Mutating a minibinder against a bacterial thioredoxin-like protein

The target is a bacterial thioredoxin-like fold domain-containing protein, possibly one domain of it. Its site spans helices, strands and loops, mixing hydrophobic and charged side chains.

Target sequence: MPRNPQFEGSVHAPEFPRDSVWLNTAKPISIRELEGKIVLLDFWTYCCINCLHVLPELKTLERKYREELVVLGVHSGKFTTEKETASIASAIDRYEIEHPVINDHDFQVWQSCGIRAWPSFTLNNPMGRIVGTHSGEGI

Starting binder, 77 residues: DDDDDEEEEEKLMKAMKELFKLMVKLMRLMMQAQEEGDGGSSEDRKEELIKLLEKMDKHARKIRKLMKKIRKKKKKN

Folding the sequences together gives this model.
Amino acid sequence: MPRNPQFEGSVHAPEFPRDSVWLNTAKPISIRELEGKIVLLDFWTYCCINCLHVLPELKTLERKYREELVVLGVHSGKFTTEKETASIASAIDRYEIEHPVINDHDFQVWQSCGIRAWPSFTLNNPMGRIVGTHSGEGI
Amino acid sequence: DDDDDEEEEEKLMKAMKELFKLMVKLMRLMMQAQEEGDGGSSEDRKEELIKLLEKMDKHARKIRKLMKKIRKKKKKN
Repeated sequence: MPRNPQFEGSVHAPEFPRDSVWLNTAKPISIRELEGKIVLLDFWTYCCINCLHVLPELKTLERKYREELVVLGVHSGKFTTEKETASIASAIDRYEIEHPVINDHDFQVWQSCGIRAWPSFTLNNPMGRIVGTHSGEGI
Repeated sequence: DDDDDEEEEEKLMKAMKELFKLMVKLMRLMMQAQEEGDGGSSEDRKEELIKLLEKMDKHARKIRKLMKKIRKKKKKN
């Protein structure tokens, strides 16, 4: 079997699903539109206490690197109620999330990024290449 | 010139990988602080946070410089 070097950092990030529901933004966001920016995807669900505990640090990063960094929340809901856009909108308001959030109710973004647990993060460089993925283990 | 283009993109990816390691460490630090909950030293955590942010600043500056070079060469082409 040939070795697959997909972890060598040359892979371009896949686009988000075309019909995705977005919150906290005026229009859907594409990976192509984010060229020039460092992009951090935060995979969360609002029942996840460790996911919530990283939000203040994401806010710090967003403020500090306002010109270089875009943070996008990928809400991959664990329970049925957490998949509902209205429930996610309430959580966004409660936790004062300012960055855009995509409702990943069917786990398409989760699966395309190889996510296995909450919280998890992916980072893209300013050329749209995947730098890495980190899945949180052990909450 | 052609070697410079490829070298700069490799340097960019290396700096980005270092930045990502620091971001993950920052987030783990916050998760560990919440799990301990019962009064781990807040001054030790503050010092570690400051050090992480300073290291991240170093890489962020390097990334900005590399991107400026890469954009400049692409604009000429």

All structures and binding effects here, however plausible, are computed rather than measured.

Initially, the binder's first helix lays Met16, Phe20, Met23 and Met27 against the target's strands. On its third helix, Asp57 and Arg64 form salt bridges with target Lys64 and Glu68, respectively. Each design mutates the incumbent, the best binder so far.

Design 1. The leucine 26 to phenylalanine variant's engagement with the target likely intensifies. On the first helix, Leu26 touches target Leu61, while the larger ring also reaches Thr60, perhaps covering that target helix better. Binder Arg28 also trades its hydrogen bond to target His134 for one to the Gly138 backbone. This becomes the incumbent.

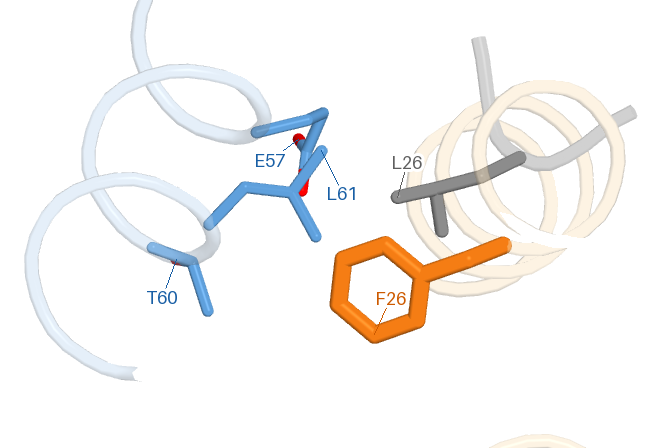
Leucine 26 to phenylalanine, with the old side chain gray, the new one orange, and target Glu57, Thr60 and Leu61 blue. These views use one predicted model apiece and draw its polar contacts as dashes; the text follows the consensus of the predictions, so the two can differ.

Design 2. Probably, mutating phenylalanine 26 to glycine, aspartate 57 to glutamine, arginine 64 to glutamate and arginine 71 to aspartate leaves the binder holding far less tightly. No reliable pose emerges. Removing the ring and the charges suited to both salt bridges may contribute; Arg71 has no stable contact to lose.

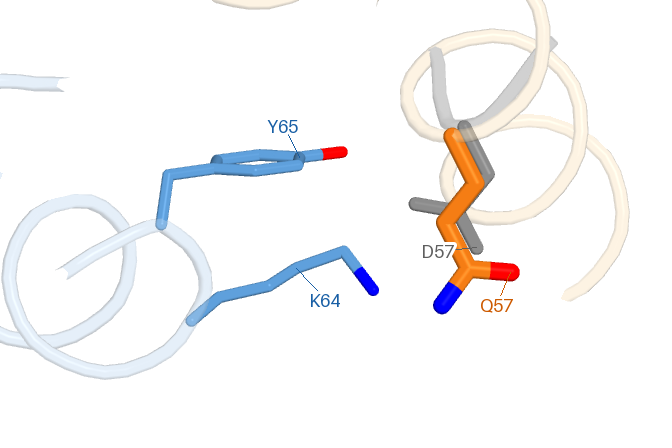
Aspartate 57 to glutamine, overlaid on the incumbent's pose beside target Lys64 and Tyr65.

Design 3. For glutamate 35 to proline, predicted binding is essentially unchanged from the incumbent. Neither residue at this second-helix position consistently touches the target, and the mutation is not kept.

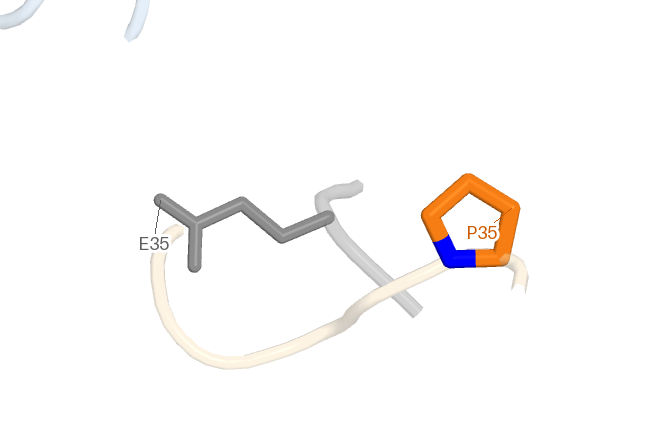
Glutamate 35 to proline, with the old binder overlaid on the new pose and no target residue nearby.

Design 4. With phenylalanine 20, methionine 23 and arginine 28 each mutated to tyrosine, and arginine 71 to glutamine, engagement likely fades sharply. The variant cannot be placed with confidence. In the incumbent, Phe20 and Met23 both meet target Leu123 among other hydrophobic residues, where tyrosine's bulk and hydroxyl may fit poorly.

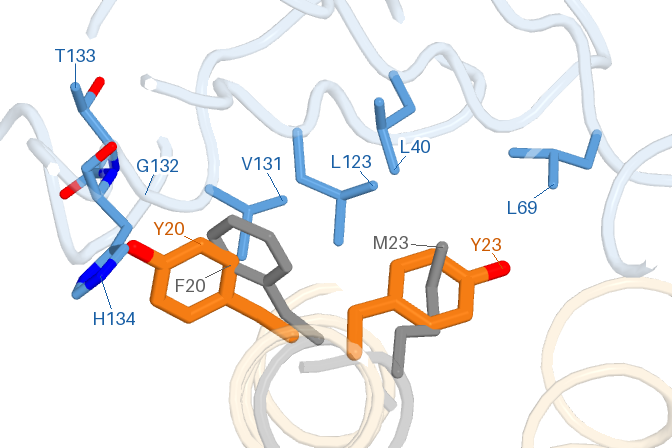
Phenylalanine 20 and methionine 23 to tyrosine, near target Leu69, Leu123 and His134.

Design 5. Methionine 27 to leucine probably leaves binding about as tight. The first-helix methionine meets target Glu57, Leu58 and Phe121; leucine keeps these and adds Val54 and Leu61. Either hydrophobic side chain seems adequate, and Met27 stays.

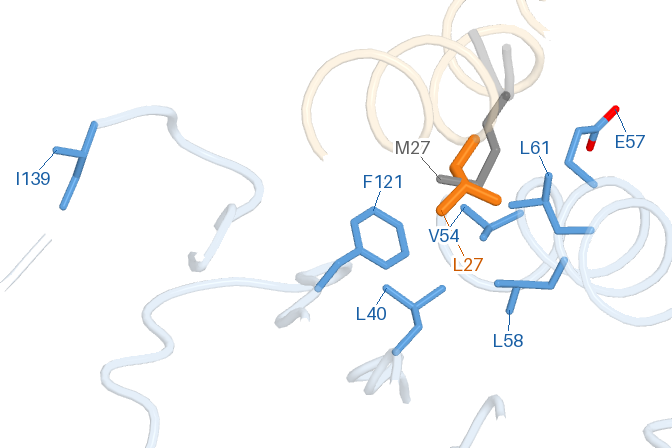
Methionine 27 to leucine, among target Val54, Leu58, Leu61 and Phe121.

Design 6. For glutamate 9, valine 24 and methionine 27 each to leucine, plus aspartate 57 to serine, predicted binding is weaker than the incumbent's. The binder sits differently: position 9 leaves target Met127, position 24 leaves His134, and Leu27 moves toward target Leu123 and Gly132. Ser57 touches target Tyr65 and Glu68 but lacks aspartate's salt bridge and hydrogen bond. No single cause is isolated.

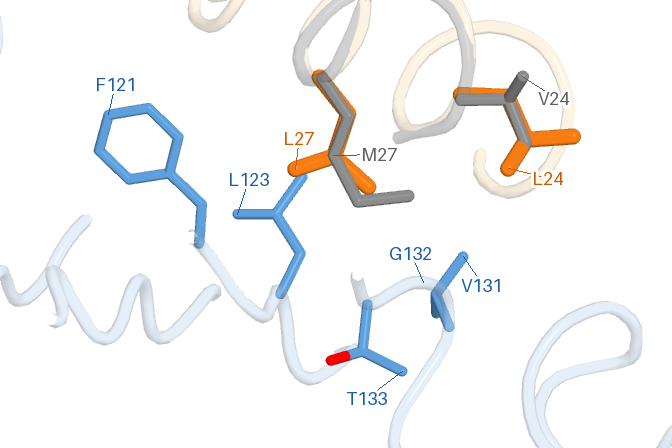
Methionine 27 and valine 24 to leucine near target Phe121, Leu123 and Val131, with the old binder overlaid on the new pose.

Design 7. With glutamate 9 to threonine, lysine 17 to glutamate, isoleucine 63 to methionine and arginine 71 to histidine, engagement likely falls steeply. The pose shifts, taking position 17 from target Val131 to Phe7, and position 63 from target Ile38 and Pro126 to Glu68. Binder positions 9 and 12 both release target Met127, suggesting a loosened hold on that loop.

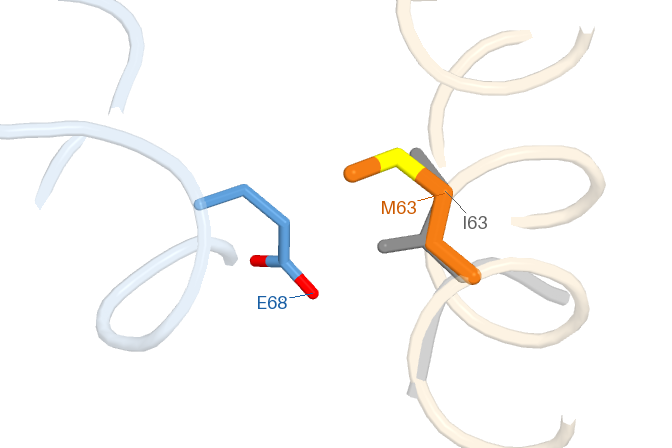
Isoleucine 63 to methionine beside target Glu68, with the old binder overlaid on the new pose.

Design 8. Probably, arginine 28 to phenylalanine leaves the binder holding about as tightly. The first-helix arginine hydrogen-bonds to the target's Gly138 backbone, whereas the ring rests against target Val54, Pro119, Phe121 and His134. New packing may merely offset the lost bond. The incumbent stands.

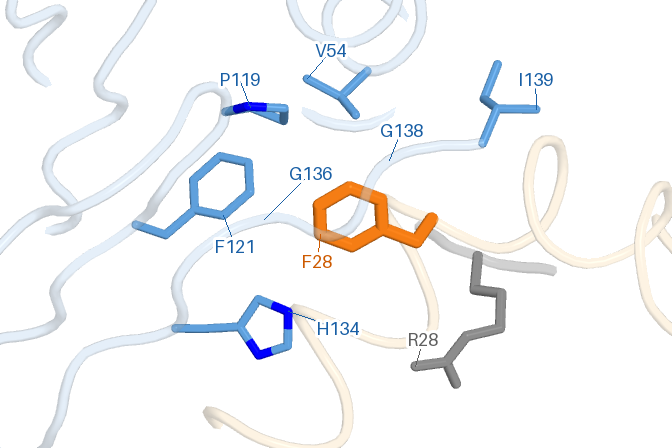
Arginine 28 to phenylalanine, near target Val54, Pro119, Phe121 and Gly138.

Design 9. For glutamate 9 to tyrosine, expected binding roughly matches the incumbent's. Early in the first helix, tyrosine retains target Met127 and adds Arg129, but binder Leu12 and Met16 lose target Pro126. These changes may cancel, and Glu9 stays.

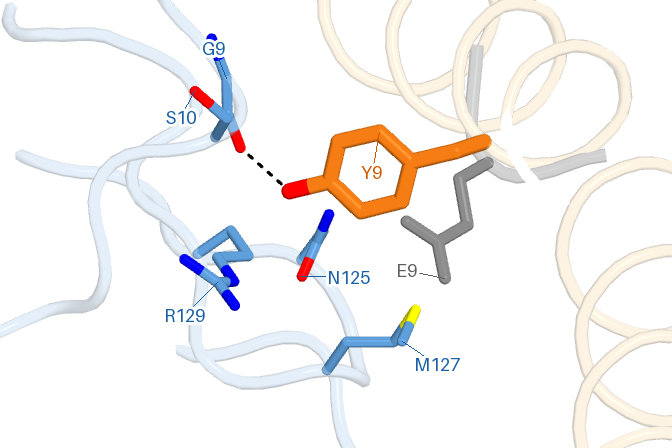
Glutamate 9 to tyrosine, near target Met127 and Arg129.

Design 10. The valine 24 to glutamine variant's engagement likely fades. Both first-helix residues touch target His134, and glutamine adds a hydrogen bond to it, while binder Arg28 loses its bond to target Gly138. The new bond may not repay that loss and the cost of stripping water from an amide.

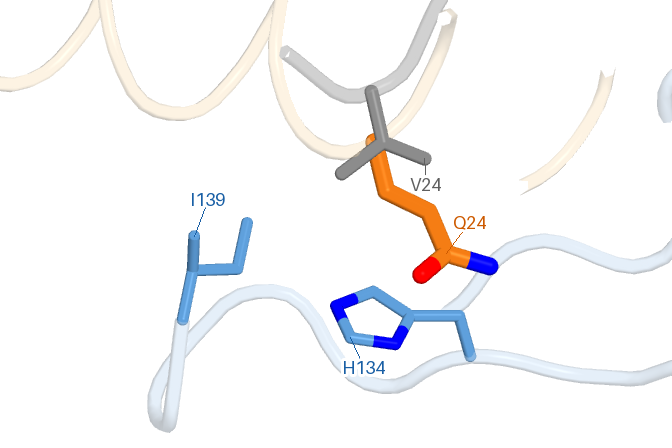
Valine 24 to glutamine, beside target His134 and Ile139.

Design 11. Mutating phenylalanine 26 to tyrosine, glutamine 34 to glutamate, aspartate 57 to valine and arginine 64 to lysine probably leaves binding far looser. No dependable pose is found. Valine cannot reproduce Asp57's polar bonds to target Lys64 and Tyr65, one possible cause among several.

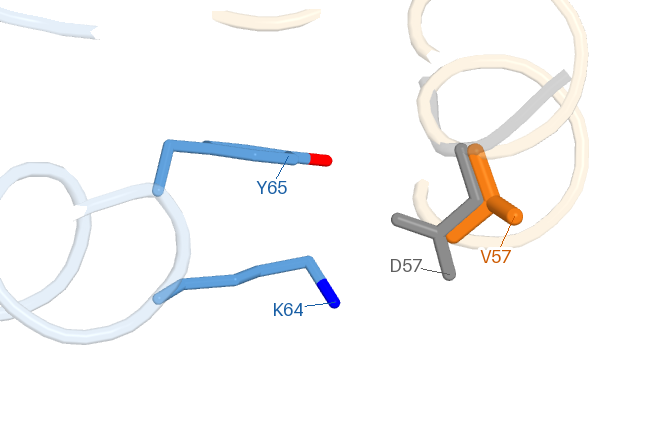
Aspartate 57 to valine, overlaid on the incumbent's pose beside target Lys64 and Tyr65.

Design 12. For leucine 12 to phenylalanine, predicted binding is greatly weakened relative to the incumbent. This first-helix position moves from target Pro126 and Met127 to Asn125 and Pro126, and binder Glu9 also loses Met127. Such modest changes do not explain so large a drop.

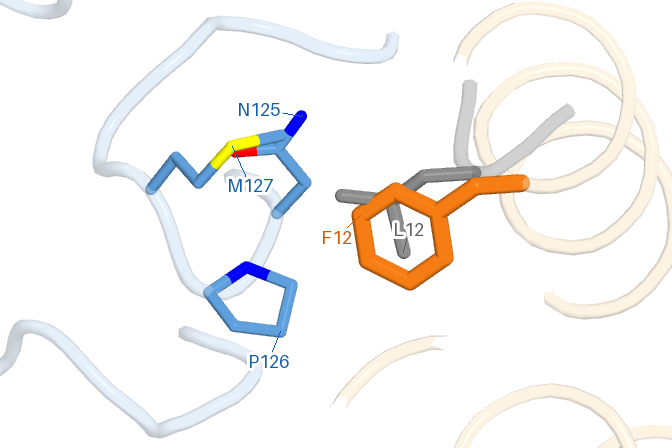
Leucine 12 to phenylalanine, beside target Asn125, Pro126 and Met127.

Design 13. With arginine 28 to phenylalanine, alanine 60 to isoleucine, arginine 64 to methionine and methionine 67 to tyrosine, engagement likely intensifies. Phe28 exchanges arginine's hydrogen bond for packing that includes target Val54, Pro119 and Phe121. On the third helix, Ile60 extends alanine's contact with target Tyr65 to Glu68, which Met64 touches without the former salt bridge. Tyr67 keeps target Pro126 and Met127, adds Gly36 and hydrogen-bonds to target Glu35. Phe28 alone makes little difference in design 8, so the third-helix mutations presumably contribute, though none is isolated. All four pass into the new incumbent.

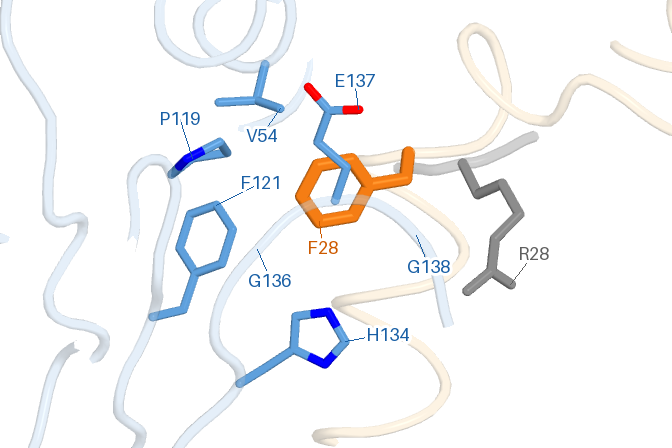
Arginine 28 to phenylalanine, near target Val54, Pro119, Phe121 and Glu137.

Design 14. Glutamate 35 to proline, tried on this incumbent, probably leaves binding about as tight. Again neither residue makes a lasting target contact, and the binder keeps its glutamate.

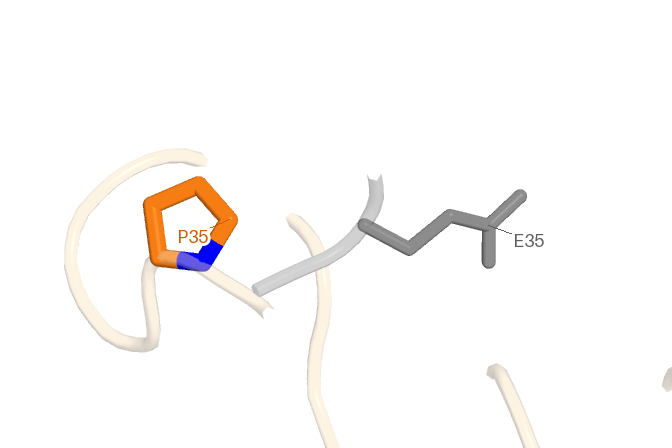
Glutamate 35 to proline, with the old binder overlaid on the new pose and no target residue in range.

Design 15. For methionine 27 to leucine, computed binding is about level with the incumbent's. Leucine keeps target Leu58 and Phe121 while trading Val54 for Glu57 and Leu61, apparently an even exchange. Met27 remains.

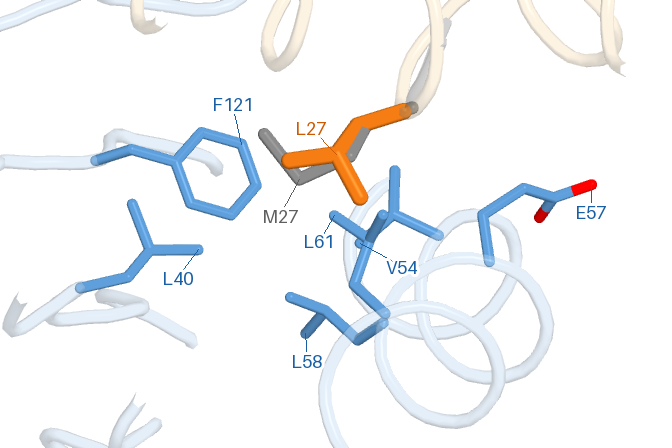
Methionine 27 to leucine, among target Glu57, Leu58, Leu61 and Phe121.

Design 16. With phenylalanine 20 to leucine, phenylalanine 26 to tyrosine, isoleucine 63 to tryptophan and tyrosine 67 to arginine, engagement likely drops sharply. The pose is too uncertain to read. Leucine may underfill Phe20's place across target Phe121 to Leu123 and Gly132 to His134, and tryptophan may crowd target Ile38 and Pro126, but all four mutations alter contacting residues.

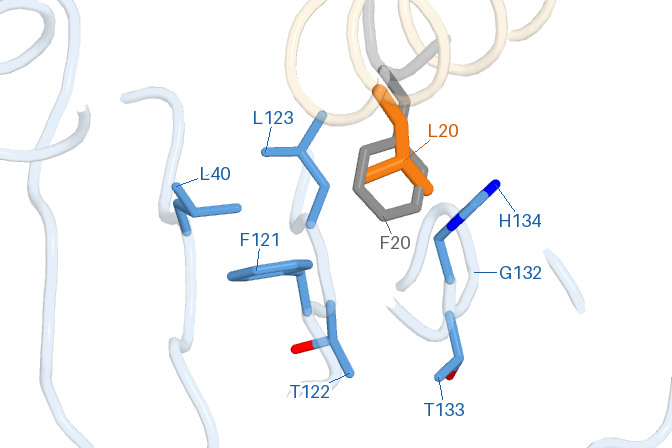
Phenylalanine 20 to leucine, near target Phe121, Leu123 and His134.

Design 17. Probably, leucine 12 to phenylalanine leaves this incumbent binding about as tightly. The ring retains leucine's contacts with target Asn125 and Met127 and adds Pro126. The contrast with design 12 suggests that its effect depends on the binder's other residues. Leu12 stays.

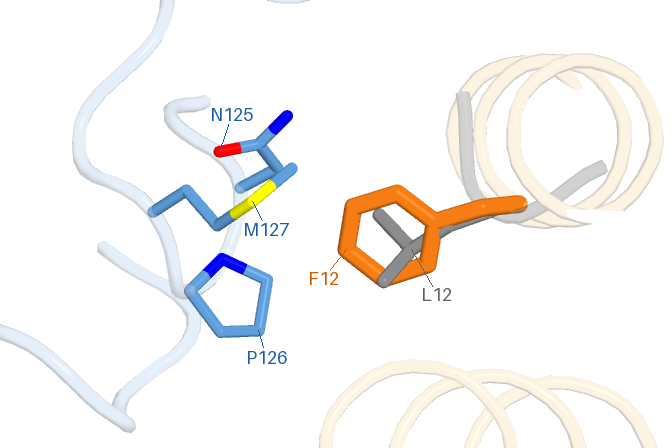
Leucine 12 to phenylalanine, beside target Asn125, Pro126 and Met127.

Design 13 is the best overall, with a confidently modelled interface and far better predicted binding than the start. It carries Phe26, Phe28, Ile60, Met64 and Tyr67.

Final sequence: DDDDDEEEEEKLMKAMKELFKLMVKFMFLMMQAQEEGDGGSSEDRKEELIKLLEKMDKHIRKIMKLYKKIRKKKKKN

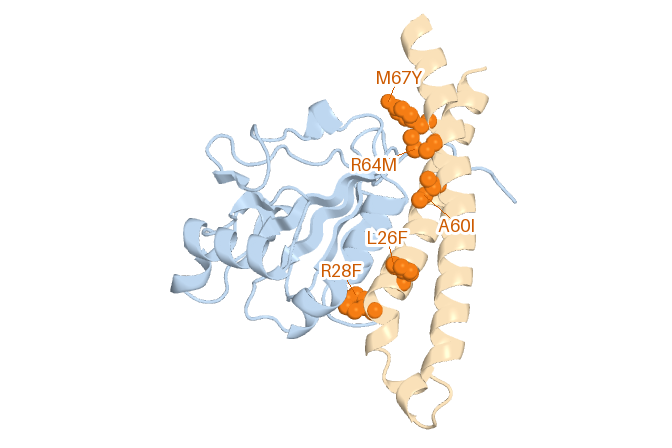
The final complex, with the target pale blue, the binder pale orange and side chains that differ from the start as orange spheres.

The predictions favor a broad hydrophobic face on the binder's first helix: Met16, Phe20 and Met23 over the target's strands, a small nonpolar residue at 24, phenylalanine at 26 against target Thr60 and Leu61, and methionine or leucine at 27. On the third helix, they favor Asp57 bonding to target Lys64 and Tyr65, and bulky, uncharged Ile60, Met64 and Tyr67 as a set with first-helix Phe28.

They disfavor glutamine at 24 and, in one background, phenylalanine at 12. Every design replacing binder Phe20, Phe26, Asp57 or Ile63 also fares worse, though always alongside other mutations, so keeping these residues is a cautious inference.